The target is the flagellar basal-body rod protein FlgC from Methylophilaceae.

Target sequence: MDFSYVSAISLAGMDVERARLDVAAINLANVHTTRAAYGGPFKPLKAFGVSTQKFSPAYSAIERSMMSVPDVRIQQSTVLPRFVQEPGHPDANEKGYVAYPGIDTVAEMVNMMTAVRSYEANVVAMNAAKAMAMKALEIGGV

Starting minibinder sequence: SKIDEILENIKTAIAEFVKFAKKLMDKMKDNPGDRDKLMEEFLKGLKKLMKKLKKAEEELAAQ

All structures and effects described here were predicted by computation, and none was measured.

The first variant, Leu46→Ile + Met50→His in the binder's second helix, was predicted to be tolerated, with no clear change. Ile46 kept the packing against the target's Ala25 and Met112, while His50 stayed against target Asp22 and added a hydrogen bond to Arg18. Both positions lost touch with target Leu21, so the new polar contact may have offset lost hydrophobic packing. The starting design remained the current lead.

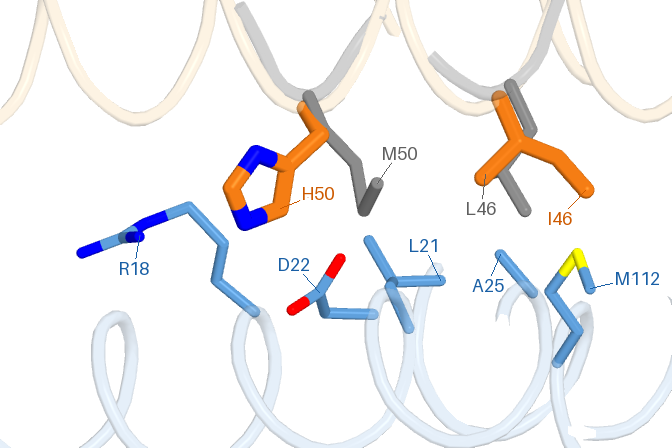
Met50→His and Leu46→Ile are shown with old side chains in gray, new ones in orange, and target Arg18, Leu21, Asp22, Ala25 and Met112 in blue. The close-ups each come from a single predicted structure, whose polar contacts are dashed; the text goes by what most predictions agree on, which may be fewer bonds.

Ala61→Arg, near the end of the second helix, gave a predicted gain. Alanine had only grazed the target's Leu11, whereas arginine packed against it. Although arginine ends in a charge, its long hydrocarbon stem can cover a nonpolar neighbor, which probably helped here. This variant became the current lead.

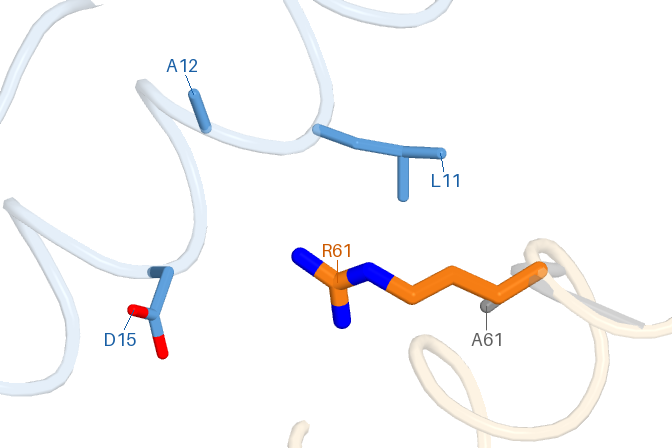
Ala61→Arg is shown with target Leu11, Ala12 and Asp15.

Met25→Pro + Glu41→Lys was predicted to be damaging. In the first helix, Met25 had rested on the target's Met109, which proline hardly reached, and binder Ala21 lost its contact with target Met113. Position 41, in the second helix, made no lasting target contact with either charge. Proline, which lacks the backbone hydrogen that helices rely on, was the likelier cause, though it was not tested alone.

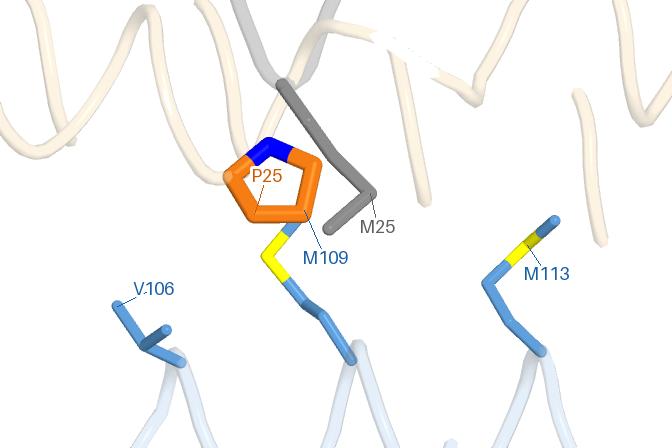
Met25→Pro is shown with target Val106, Met109 and Met113.

Asp4→Asn + Lys11→Arg, both in the first helix, brought neither a predicted gain nor a loss. Asn4 still lay against the target's Lys130 but gave up the salt bridge, while binder Ser1 picked up a hydrogen bond to that lysine. Arg11 kept the packing on target Val123 and formed a salt bridge with Glu120. The exchanges may have balanced out, and the current lead was unchanged.

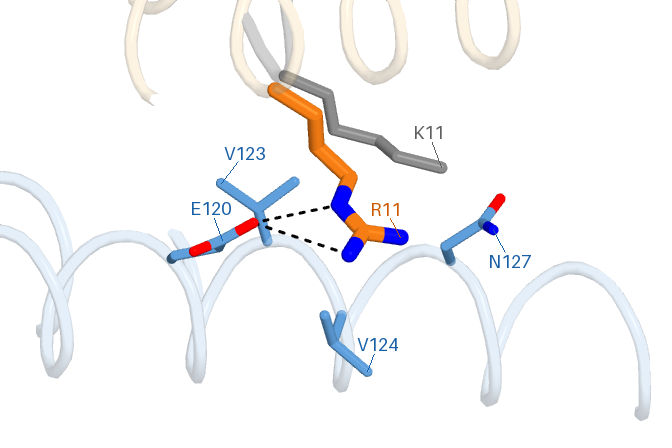
Lys11→Arg is shown with target Glu120, Val123, Val124 and Asn127.

A predicted loss followed Lys54→Tyr in the second helix. Like the lysine, tyrosine packed against the target's Arg18, and it added hydrogen bonds to Arg18 and Asp22. Binder Arg61 also gained a salt bridge with target Asp15. These contacts did not explain the loss, a reminder that extra polar bonds need not improve an interface.

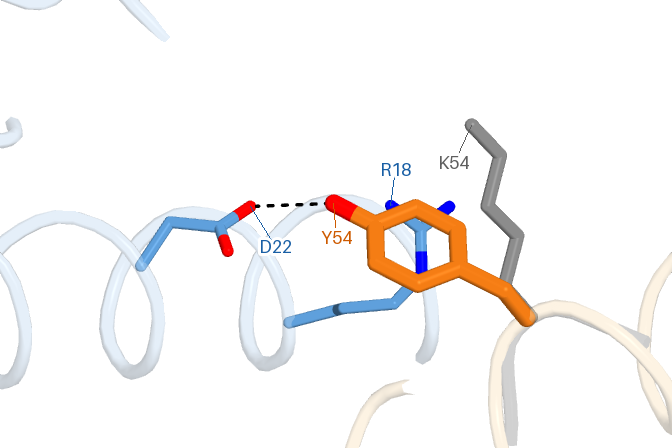
Lys54→Tyr is shown with target Arg18 and Asp22.

Leu43→Phe, also in the second helix, was predicted to be damaging. Leucine had fitted against the target's Ala25, Leu28 and Ala29, but phenylalanine reached only the alanines. New contacts elsewhere, from binder Ile14 to target Val116 and binder Arg61 to target Asp15, did not compensate. The patch seemed to suit a branched side chain better than a flat ring.

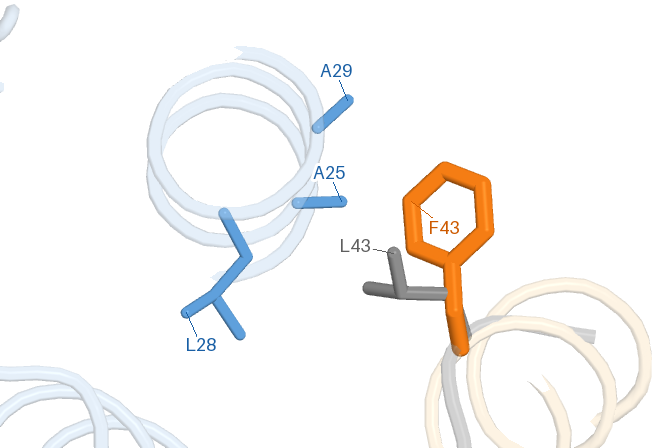
Leu43→Phe is shown with target Ala25, Leu28 and Ala29.

One helical turn away, Leu46→Phe was predicted to be tolerated, leaving the design about level with the current lead. The ring retained the target's Ala25 and Met112 and also reached Leu21. Nearby, binder Met39 shifted from target Met109 to Val31 and Thr105, and binder Met50 left target Asp22. There was apparently room for a ring but no net benefit, so Leu46 stayed.

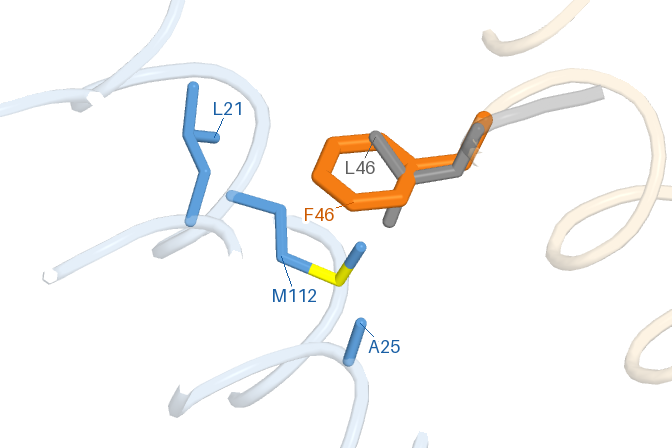
Leu46→Phe is shown with target Leu21, Ala25 and Met112.

Leu7→Met + Glu57→Ala produced a large predicted loss. Met7, in the first helix, preserved leucine's contacts with the target's Met126 and Asn127. In the second helix, Glu57 had formed a salt bridge with target Arg18 and a hydrogen bond to Tyr119, packing against both and against Met14. Alanine could make neither bond and scarcely reached the surface. That probably mattered most, although the pairing left a contribution from Met7 possible.

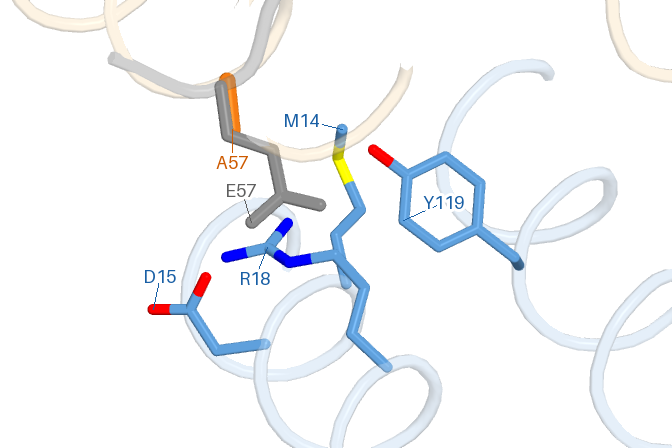
Glu57→Ala is shown with target Met14, Asp15, Arg18 and Tyr119.

Leu53→Arg was predicted to be severely damaging. Leucine had packed from the second helix against the target's Tyr119, and with arginine the binder could no longer be placed on the target with confidence, so no new contacts could be read. Plausibly, a long, positively charged side chain fitted poorly at a hydrophobic site close to target Arg18.

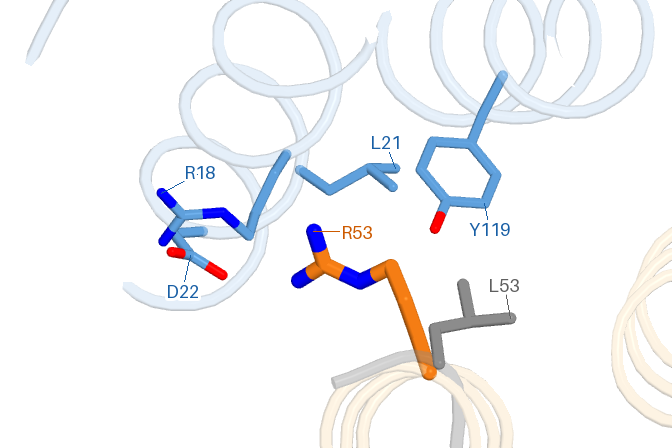
Leu53→Arg is shown with target Arg18, Leu21, Asp22 and Tyr119.

Asp4→Leu + Met50→Ile was predicted to be advantageous. Leu4 gave up the salt bridge with the target's Lys130 but packed against that residue, Asn127 and Met134. Ile50 kept methionine's contacts with target Leu21 and Asp22, using a less flexible side chain. Elsewhere, binder Ile10 gained target Val123, and binder Asp36 lost its hydrogen bond to target His32. Broader nonpolar packing may have outweighed the lost bonds, but neither replacement could be credited alone. Both entered the current lead.

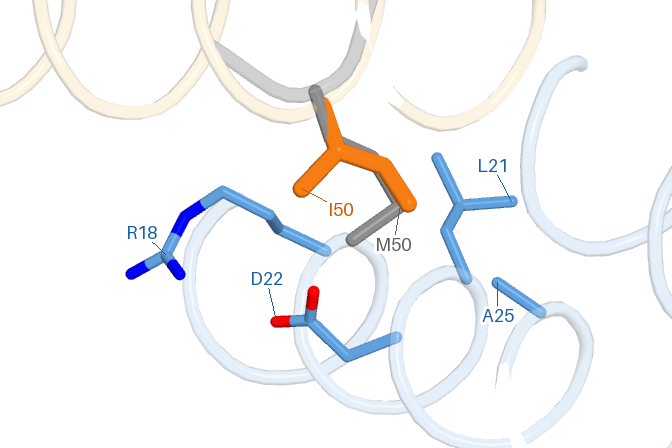
Met50→Ile is shown with target Arg18, Leu21, Asp22 and Ala25.

With Phe42→Tyr + Leu43→Phe came a large predicted loss, and the binder's position on the target became uncertain. Phe42 had lain against the target's Met109 and Met112, and Leu43 against Ala25, Leu28 and Ala29. Phe43 had already been unfavorable alone in an earlier design. Tyrosine may have deepened the damage by bringing a hydroxyl group into a nonpolar patch.

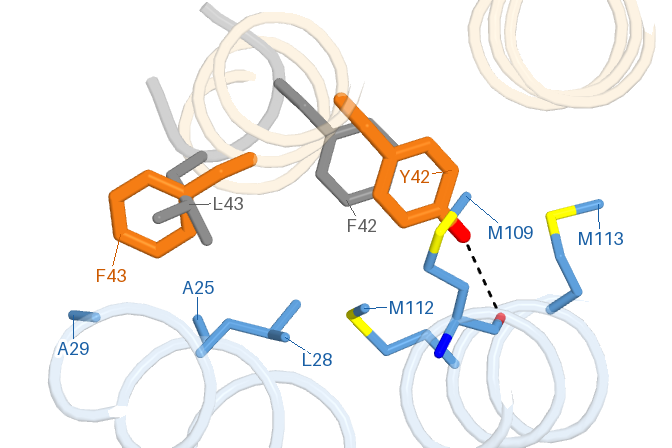
Phe42→Tyr and Leu43→Phe are shown with target Ala25, Leu28, Ala29, Met109, Met112 and Met113.

Glu57→Trp led to a predicted loss. Tryptophan packed against the target's Leu11 and Asp15 and hydrogen-bonded to the Leu11 backbone, but abandoned Arg18 and Tyr119. Binder Leu4 also lost target Asn127 and Met134. Together with the alanine variant, this suggested that glutamate's polar bonds were worth more than added bulk, even with the like charge of target Asp15 nearby.

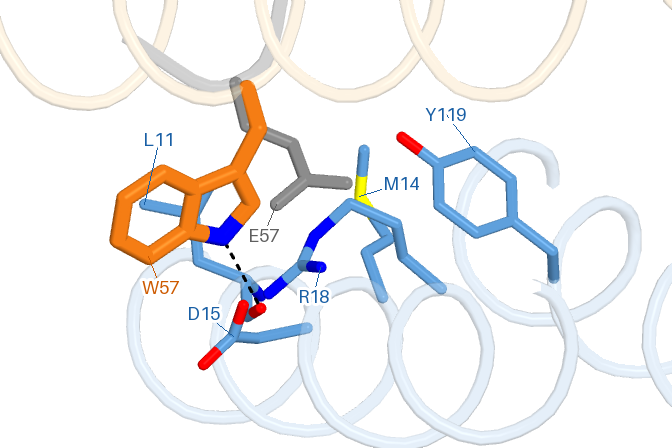
Glu57→Trp is shown with target Leu11, Met14, Asp15, Arg18 and Tyr119.

Ile14→Val + Ile50→Gly was predicted to be strongly damaging. In the first helix, the shorter Val14 kept the target's Glu120 but no longer reached Tyr119. Gly50 lost the packing on target Leu21 and Asp22 and merely brushed Arg18. Both replacements removed hydrophobic surface, and glycine also tends to destabilize helices, so either or both could have been responsible.

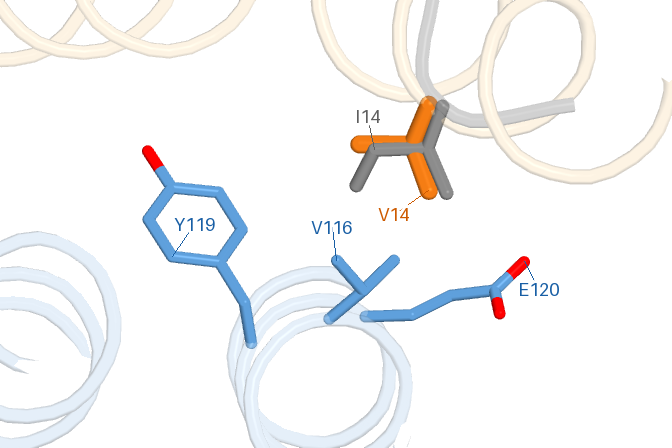
Ile14→Val is shown with target Val116, Tyr119 and Glu120.

For Arg61→His, the result was a predicted loss. Histidine still packed against the target's Leu11, so the contacts offered no clear explanation. Arginine's greater reach, or its positive charge near target Asp15, may have suited this edge of the interface better.

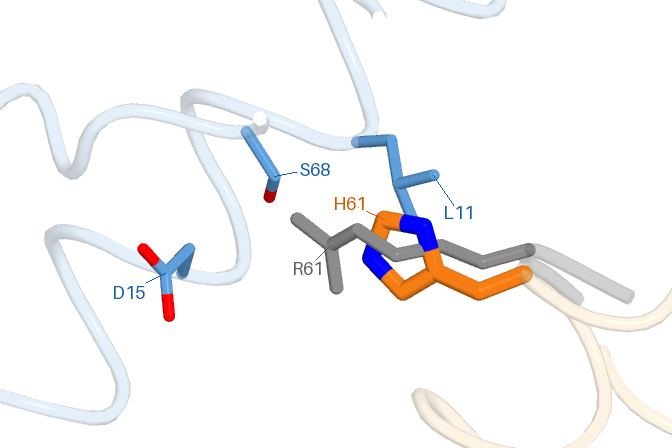
Arg61→His is shown with target Leu11, Asp15 and Ser68.

Leu4→Met + Leu7→Glu caused a large predicted loss. Met4 made no stable target contact, where leucine had covered the target's Asn127, Lys130 and Met134. Glu7 stayed against target Val123 and Asn127 and hydrogen-bonded to the latter, but lost Met126. Farther along the helix, binder Lys11 lost target Val123 and binder Ile14 lost target Tyr119. A charge on this hydrophobic face may have unsettled the helix's fit, though the two replacements were not separated.

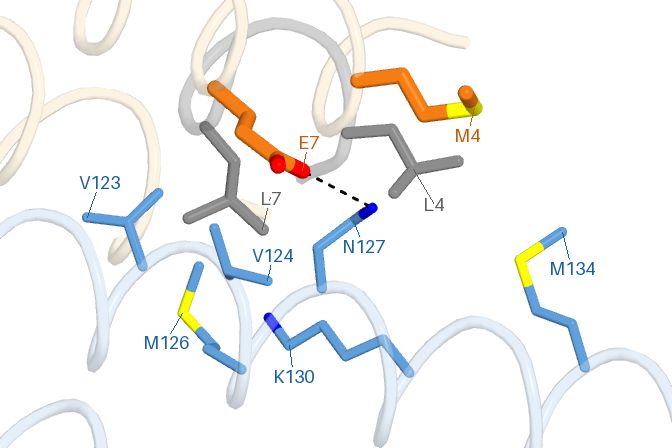
Leu7→Glu and Leu4→Met are shown with target Val123, Val124, Met126, Asn127, Lys130 and Met134.

Leu49→Phe, in the second helix, was predicted to be advantageous. Leucine had only skimmed the target's Val116, while the larger ring packed against target Leu21. Binder Ile10 lost its contact with target Tyr119, but filling underused space beside a hydrophobic residue apparently counted for more. This variant became the current lead.

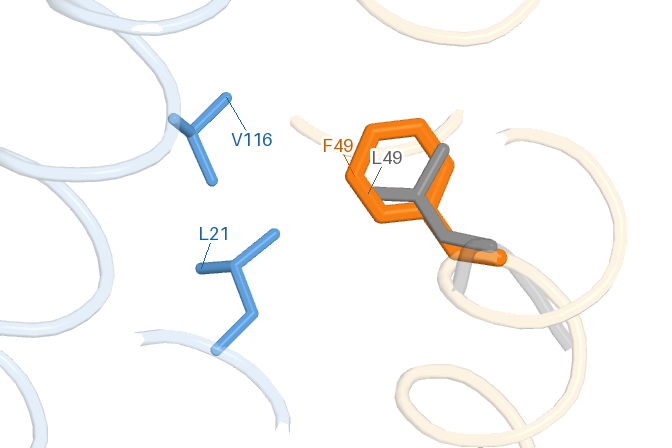
Leu49→Phe is shown with target Leu21 and Val116.

That lead was the best design overall. It carried Asp4→Leu + Leu49→Phe + Met50→Ile + Ala61→Arg and showed a large predicted gain over the start, with a confidently modelled interface.

Final minibinder sequence: SKILEILENIKTAIAEFVKFAKKLMDKMKDNPGDRDKLMEEFLKGLKKFIKKLKKAEEELRAQ

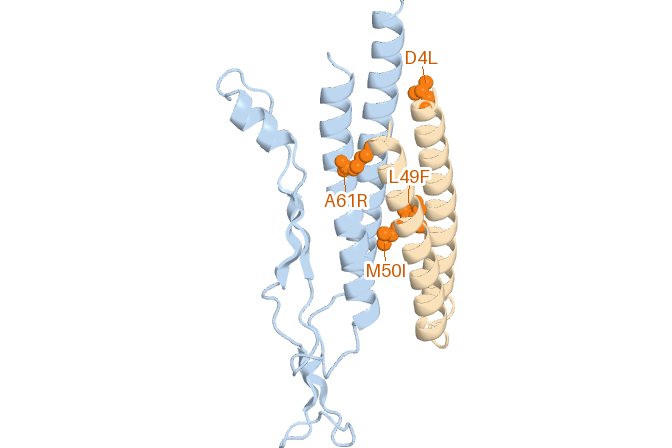
The whole final complex is shown with the target in pale blue, the binder in pale orange, and side chains that differ from the start as orange spheres.

Against FlgC, the predictions favored two helices presenting a largely hydrophobic face. On the binder's first helix, they favored leucines at positions 4 and 7 against the target's Val123, Met126, Asn127 and Lys130, Ile14 against target Tyr119, and Met25 against target Met109. On the second helix, they favored Phe42 against target Met109 and Met112, Leu43 against target Ala25, Leu28 and Ala29, Phe49 and Ile50 against target Leu21, and Leu53 against target Tyr119. Binder position 46 accepted leucine, isoleucine or phenylalanine. The best-supported polar anchor was binder Glu57, bonded to target Arg18 and Tyr119, while binder Arg61 was favored for covering target Leu11.

The predictions argued against a charge at binder position 53, aromatic rings at 43, 54 and 57, and histidine at 61. On the less direct evidence of paired replacements, they also disfavored methionine at 4, a charge at 7, proline at 25, a hydroxyl at 42 and smaller side chains at 14, 50 and 57. Overall, predicted gains came with fuller packing where contact had been thin, while added hydrogen bonds and salt bridges did not by themselves signal a better design.